A minibinder against a reverse transcriptase zinc-binding domain from Triticum urartu

A tryptophan sat at the middle of the site on this target, the reverse transcriptase zinc-binding domain-containing protein of Triticum urartu. To one side lay a hydrophobic groove between helices, and to the other a patch of charged residues and loops.

Target: RHWRSPLEDNTCPLCHAQAREDIDHLFFTCQFSSRVWNYLQIQWLACLSPSECLIAASKSFGQPFFKEVVYLATWNVWLLRNGRIFRNERPTFATWRRNFIHDITLLSHRFKP

Starting design: NEDIEELMAFFKLMEAFARAESNGISPSVLSELIEQAKKAIKRFPGSPMLKLMLEELEKMKKALEEEEQ

Backbone model:
């Protein structure tokens, strides 16, 4: 048991706001994640459920690869969160963007069959 | 809406990890998360992201077990 939470109750490791550890905060309302979605020009409607928000955003996105874009965006947020918690690394948007663009570039080569 | 269901399974795993992390991560907690990830992969066997998440969880468990030794 070498891993302890670096956070007091309700404190987000990415944006440092007091917020619950749930899907709504981690990916939709967190200030760090909001910069991510603004960069991708994905807007979440004020929906009651995360699945309804995903459905609406997918329709508004109107292009292929919505699932993959959201996957890689949230995957890289999750990895930065882990780096903050377990390795005391500083999570920055620039690092997220570099990693995301790297992952998207690799993925685009796989969709050229 | 299979794509949305797959994304929700992925998000639920991330949420479960975050909640477990705030209370302290142990090898037994990681085993529970790994089983949840395996169940999600059975529902979505073509998902590379769920497989990557499983691999990350297994790496974390192995690292934590080595530190306890």
């Amino acid at each position: 048991r070498h891993w302890r939470s670096p956070l007091e109750d309700n404190t987000c490791p990415l944006c440092h706001a007091q917020a619950r550890e749930d899907i709504d905060h981690l990916f939709f309302t967190c200030q760090f994640s909001s910069r991510v979605w603004n960069y991708l020009q994905i807007q979440w409607l004020a929906c009651l459920s995360p699945s309804e928000c995903l459905i609406a955003a997918s329709k508004s996105f109107g292009q292929p690869f919505f699932k993959e874009v959201v996957y890689l965006a949230t995957w890289n947020v999750w990895l930065l969160r882990n780096g903050r918690i377990f390795r005391n690394e500083r999570p920055t948007f620039a690092t997220w963007r570099r990693n995301f663009i790297h992952d998207i570039t690799l993925l685009s080569h796989r969709f050229k069959p | 809406n299979e794509d949305i269901e797959e994304l929700m399974a992925f998000f639920k795993l991330m949420e479960a990890f975050a909640r477990a992390e705030s209370n302290g991560i142990s090898p037994s907690v990681l085993s529970e998360l790994i089983e949840q990830a395996k169940k999600a992969i059975k529902r979505f066997p073509g998902s590379p992201m769920l497989k990557l998440m499983l691999e990350e969880l297994e790496k974390m468990k192995k690292a934590l077990e080595e530190e306890e030794q």

The binder, a helical protein of 69 residues, laid its first helix across the groove and that tryptophan, target W78, with its third helix alongside. All structures and outcomes here came from computational prediction, and none was measured. Each trial edited the best design so far, called the template, and was compared with it.

1. With M8Y and M49F, predicted binding worsened. Binder M8 had rested against target P50, S51 and L54, whereas tyrosine reached only P50. At binder position 49, phenylalanine kept target Y71 and L72 but traded W75 for E68. Rigid rings may have fitted less well than flexible methionines, though the two effects could not be separated.

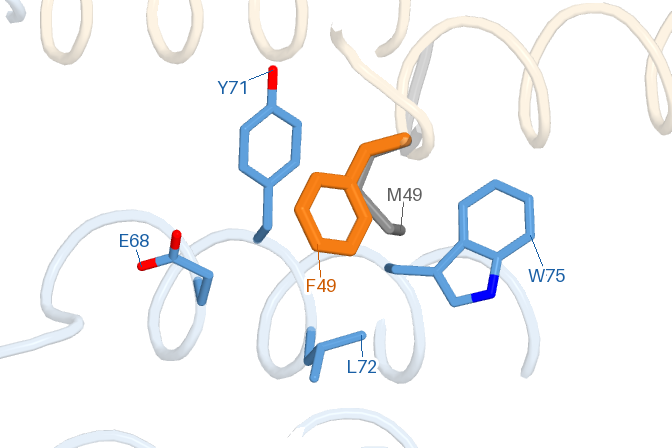
M49F near target E68, Y71, L72 and W75, with the old side chain gray, the new one orange and target residues blue. In every panel, a dashed line is a polar contact in that particular model; only those that persist from model to model count as bonds in the text.

2. L30K came out behind the template in the prediction. Neither residue at this position in the binder's second helix touched the target consistently, yet binder E15 lost its hydrogen bond to the backbone of target I23, and binder F17 left target F86. The effect was presumably indirect, perhaps through the binder's own fold.

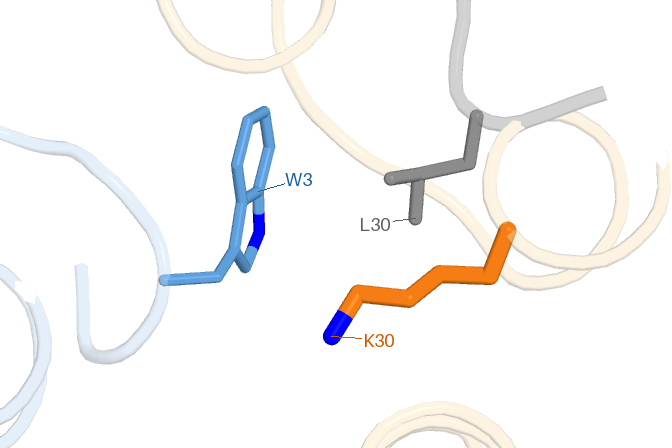
L30K with target W3.

3. For M14Q with S22K, the computed result was a gain, and both edits entered the template. Binder Q14 kept methionine's contacts with target F27 and W78, and its amide hydrogen-bonded to the backbone of T74. Binder S22 had only grazed target S5, while the longer lysine reached E21 and hydrogen-bonded to the backbone of T11. Either new bond could have contributed.

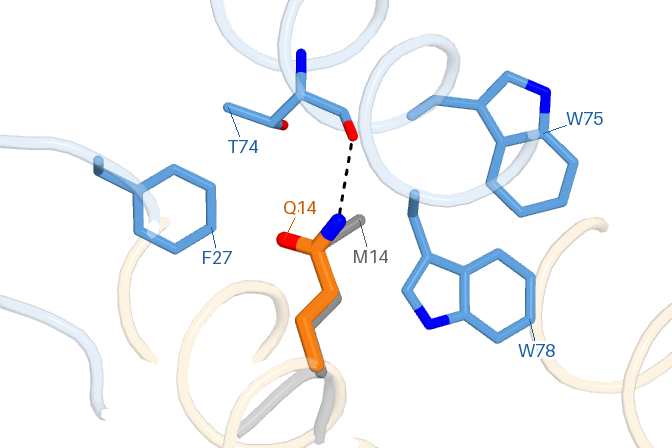
M14Q among target F27, T74, W75 and W78.

4. Under D3Q and E67I, modelled binding weakened. Binder Q3 stayed against target K67 but, being neutral, could not keep aspartate's salt bridge. Near the end of the binder's third helix, I67 gave up glutamate's faint contact with target H2 and W3, and binder L64 also left W3.

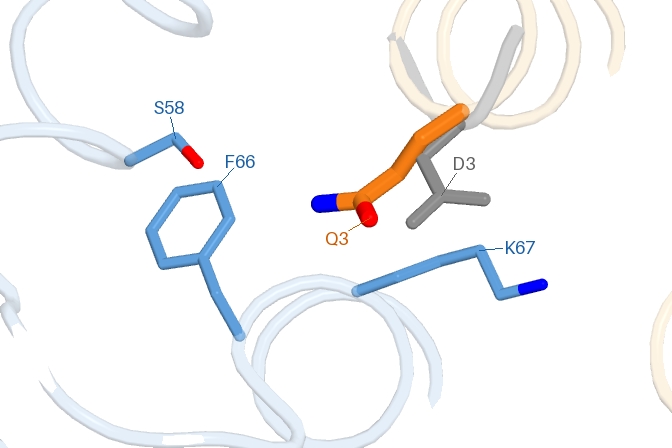
D3Q near target S58, F66 and K67.

5. M8D was predicted to fall far behind the template. The binder's aspartate held none of methionine's contacts with target P50, S51 and L54, and binder E6 lost its hydrogen bond to target Y71. A short, charged side chain probably left this largely nonpolar patch uncovered.

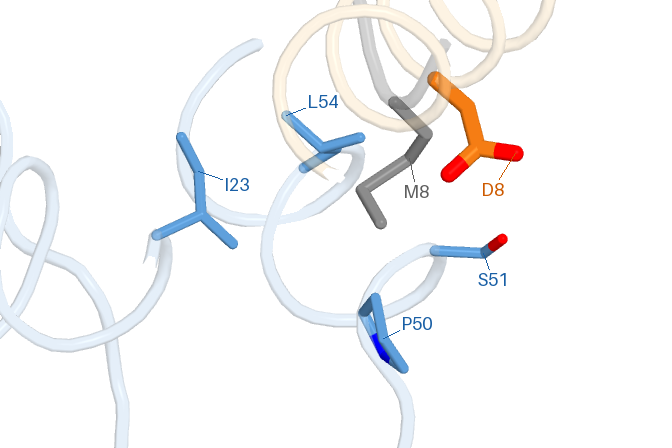
M8D beside target I23, P50, S51 and L54.

6. F10G with K22L gave predicted parity, so the template stayed. Glycine removed the binder ring that had lain against target Y71 and W75. Binder L22 merely brushed target N10, without lysine's bond to T11. The contacts did not explain why these losses cost so little.

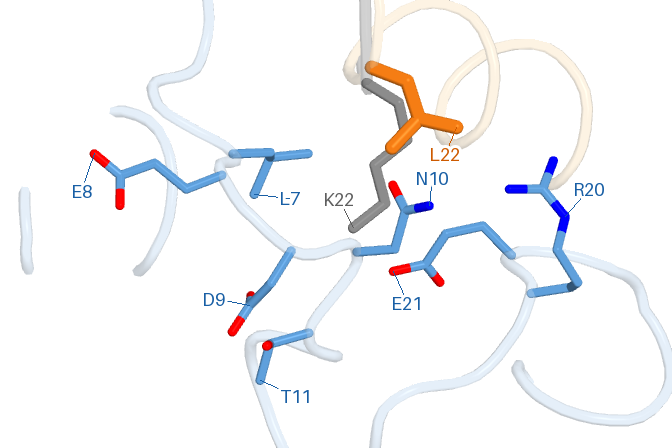
K22L near target D9, N10, T11 and E21.

7. With I4L and F11Y, expected binding worsened greatly. Binder I4 had touched target S51, L54 and I55, and binder F11 had sat in a pocket formed by target I23, F27, L54, V70 and T74. The variant could not be placed reliably on the target, so its contacts were unknown. Burying a hydroxyl in that greasy pocket was one plausible cause.

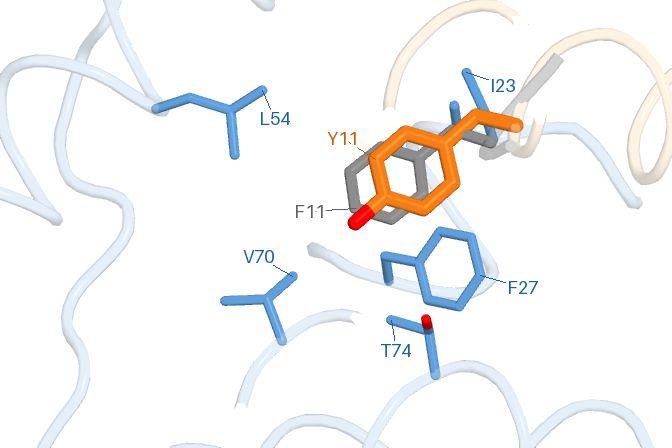
F11Y with target I23, F27, L54, V70 and T74.

8. D3Q with I4L came out behind the template in the model. Binder Q3 again lacked the salt bridge to target K67, and binder L4 kept target L54 and I55 but lost S51. This pairing was less damaging than the previous one, which hinted that tyrosine had been the larger problem there.

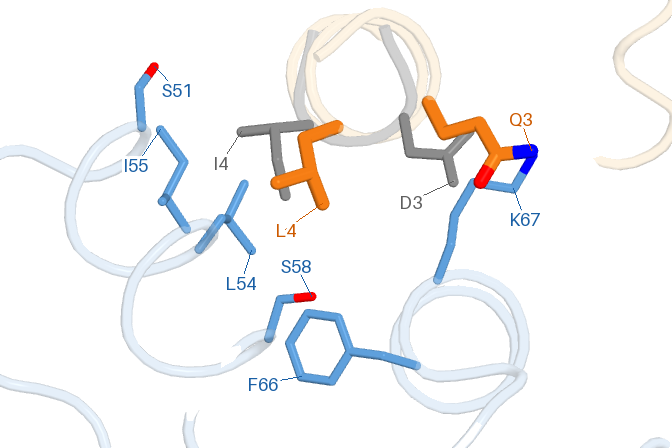
I4L and D3Q near target S51, L54, I55 and K67.

9. For F11Y with K22R, the prediction was a large loss. Binder Y11 stayed in the pocket but exchanged target V70 for F28, and binder E6 came away from target Y71. Binder R22 only skimmed target N10 and E21, with no bond to T11. Both tyrosine variants had now fared very poorly, suggesting that the pocket disfavored the added bulk or polarity.

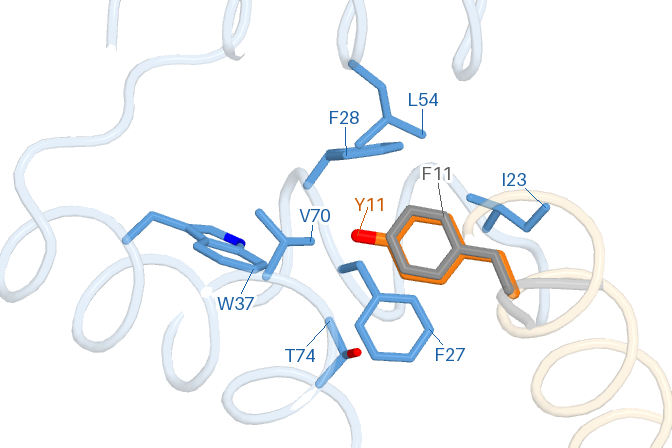
F11Y among target I23, F27, F28, L54, V70 and T74.

10. With F11L and A18D, predicted binding improved greatly, and both edits were carried forward. The smaller binder L11 kept target I23, F27 and T74 while releasing L54 and V70. Binder A18 had simply touched target E21. Aspartate there formed a salt bridge with target R81 and a hydrogen bond to W78, despite the like charge of E21 nearby. These polar links offered an appealing explanation, but leucine's fit might also have helped.

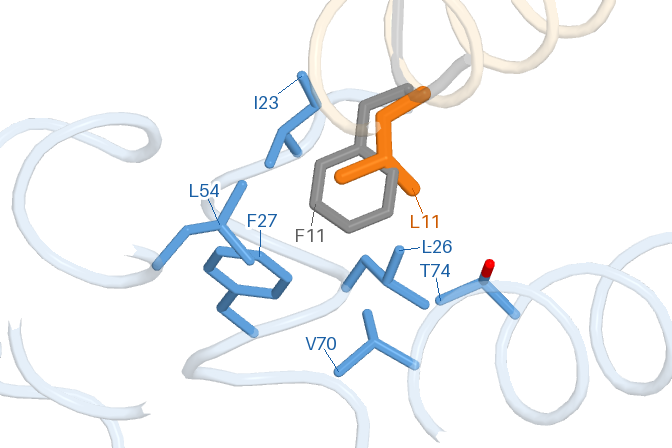
F11L among target I23, L26, F27, L54, V70 and T74.

11. K22V with E67L was computed to trail the template. By now binder K22 had a salt bridge to target E21 and contact with D9, besides its bond to T11, whereas valine only grazed P6 and N10. Binder L67 lost glutamate's hydrogen bond to target W3, and binder I25 lost its backbone bond to the same residue. Nonpolar side chains seemed ill suited to these target loops, at least in combination.

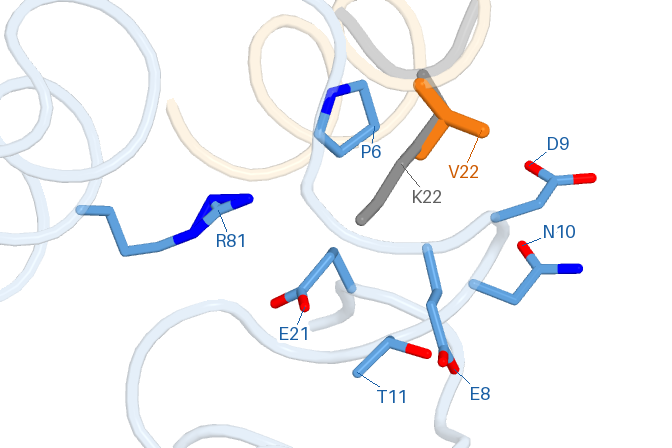
K22V near target P6, D9, N10, T11 and E21.

12. For L52A, the modelled result was a gain, and it joined the template. Alanine in the binder's third helix still touched target W75, as leucine had, and binder I25 gained contact with target F86. The smaller side chain may have let the binder settle more closely.

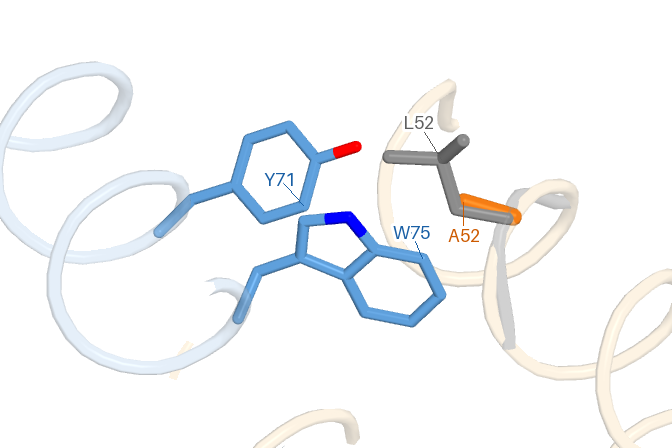
L52A beside target Y71 and W75.

13. Under K12Q and F17H, predicted binding declined. Binder position 12 made only glancing contact with target I23 either way. Binder F17 had lain against target W78 and F86, while histidine hydrogen-bonded to W78 but lost F86. The new bond may not have repaid the loss of aromatic contact, although F17H was not tested alone.

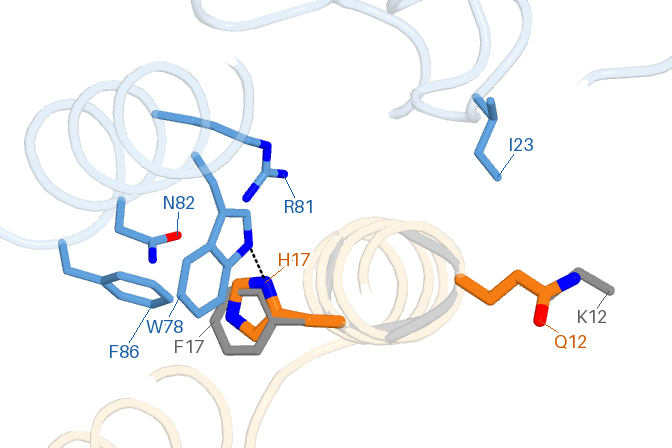
F17H and K12Q with target I23, W78, R81, N82 and F86.

14. D3E with P48G came out level in the prediction and was not kept. Binder E3 touched target K67 without forming the salt bridge. Binder P48 had lightly touched target Y71 and R110, and glycine brushed only Y71. Since both D3Q variants had fallen behind, negative charge near K67 may have mattered more than the exact bridge.

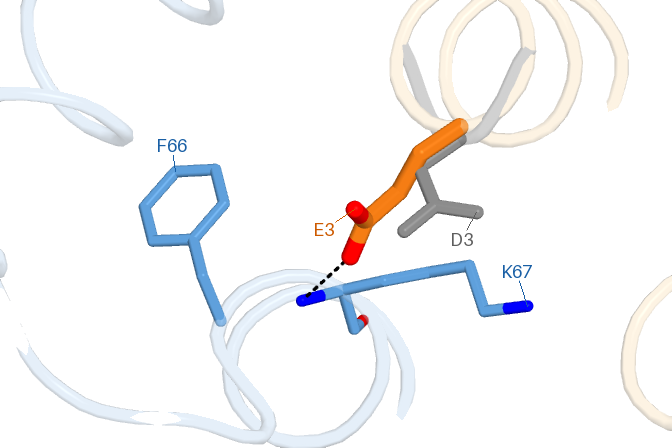
D3E near target F66 and K67.

15. For M8L with D18A, the computed result was a loss. Binder L8 kept only target L54 from methionine's patch. Binder A18 touched target E21 and L26 but gave up the links to R81 and W78. This agreed with a role for both M8 and D18 without isolating either.

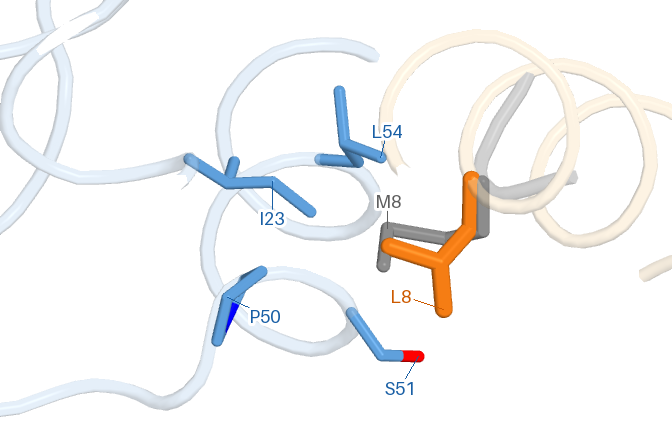
M8L beside target I23, P50, S51 and L54.

16. With I25L, expected binding held, and the template was unchanged. Leucine in this binder loop lost side-chain contact with target W3 but kept F86 and the backbone hydrogen bond to W3, a bond that needed no particular side chain.

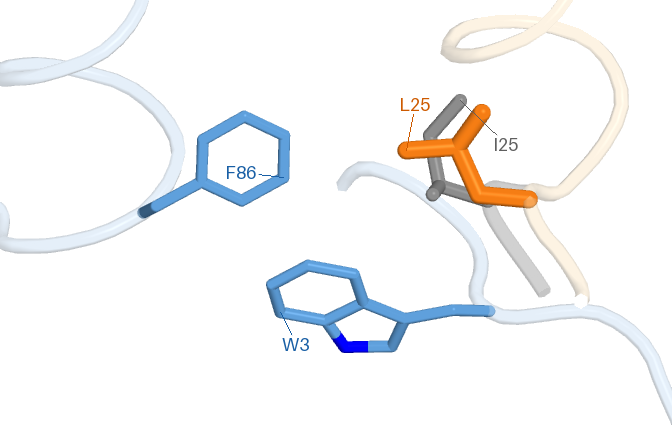
I25L with target W3 and F86.

17. L64F was predicted to match the template and was not adopted. Leucine and phenylalanine in the binder's third helix both leaned on target W3, and the larger ring found no further partner.

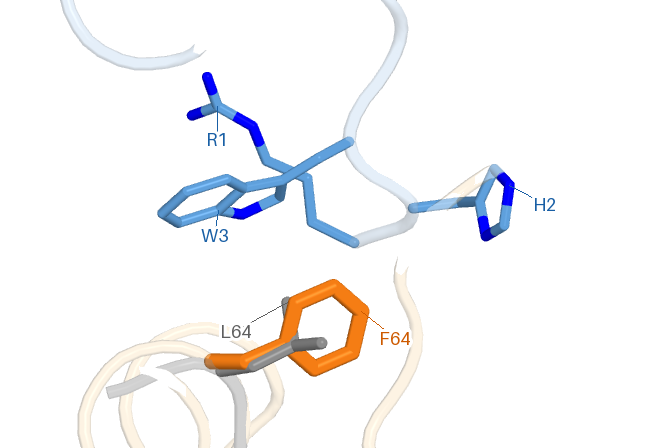
L64F near target R1, H2 and W3.

The best design was the template from trial 12, carrying F11L, M14Q, A18D, S22K and L52A. Its interface was confidently modelled, and it was predicted to bind far better than the starting design.

Final design: NEDIEELMAFLKLQEAFDRAEKNGISPSVLSELIEQAKKAIKRFPGSPMLKAMLEELEKMKKALEEEEQ

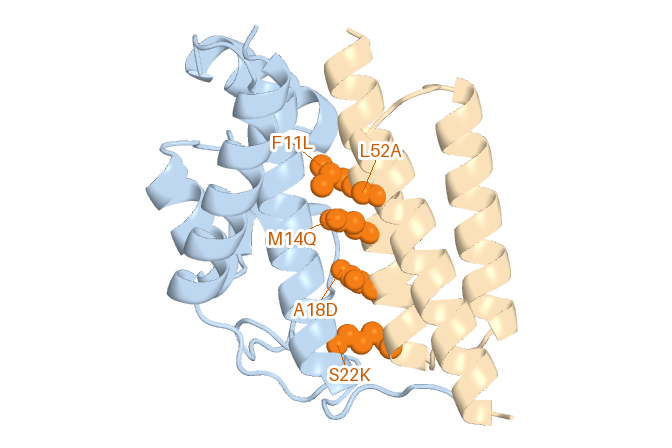
The whole final complex, with the target pale blue, the binder pale orange and the side chains that differ from the start as orange spheres.

The predictions favored a binder whose first helix was nonpolar over the groove and polar toward the loops. Binder I4, L7, M8 and L11 covered the groove around target I23, F27, L54 and V70. Methionine suited position 8, where every replacement lost reach, and leucine served at position 11. Around target W78, the favored set was binder Q14, an aromatic F17 that also reached target F86, and an acidic D18 paired with target R81. A small residue was preferred at binder position 52, against target W75.

At the edges, the predictions leaned toward an acid at binder position 3 near target K67, lysine at 22 near target T11 and E21, and glutamate at 67 near target W3. Most of this evidence came from paired edits, and leucine at 22 was tolerated in one pairing. Binder positions 25 and 64 accepted other hydrophobic residues. The clearest things to avoid were aspartate at binder position 8 and tyrosine at 11, followed by lysine at 30, even though it lay outside the interface.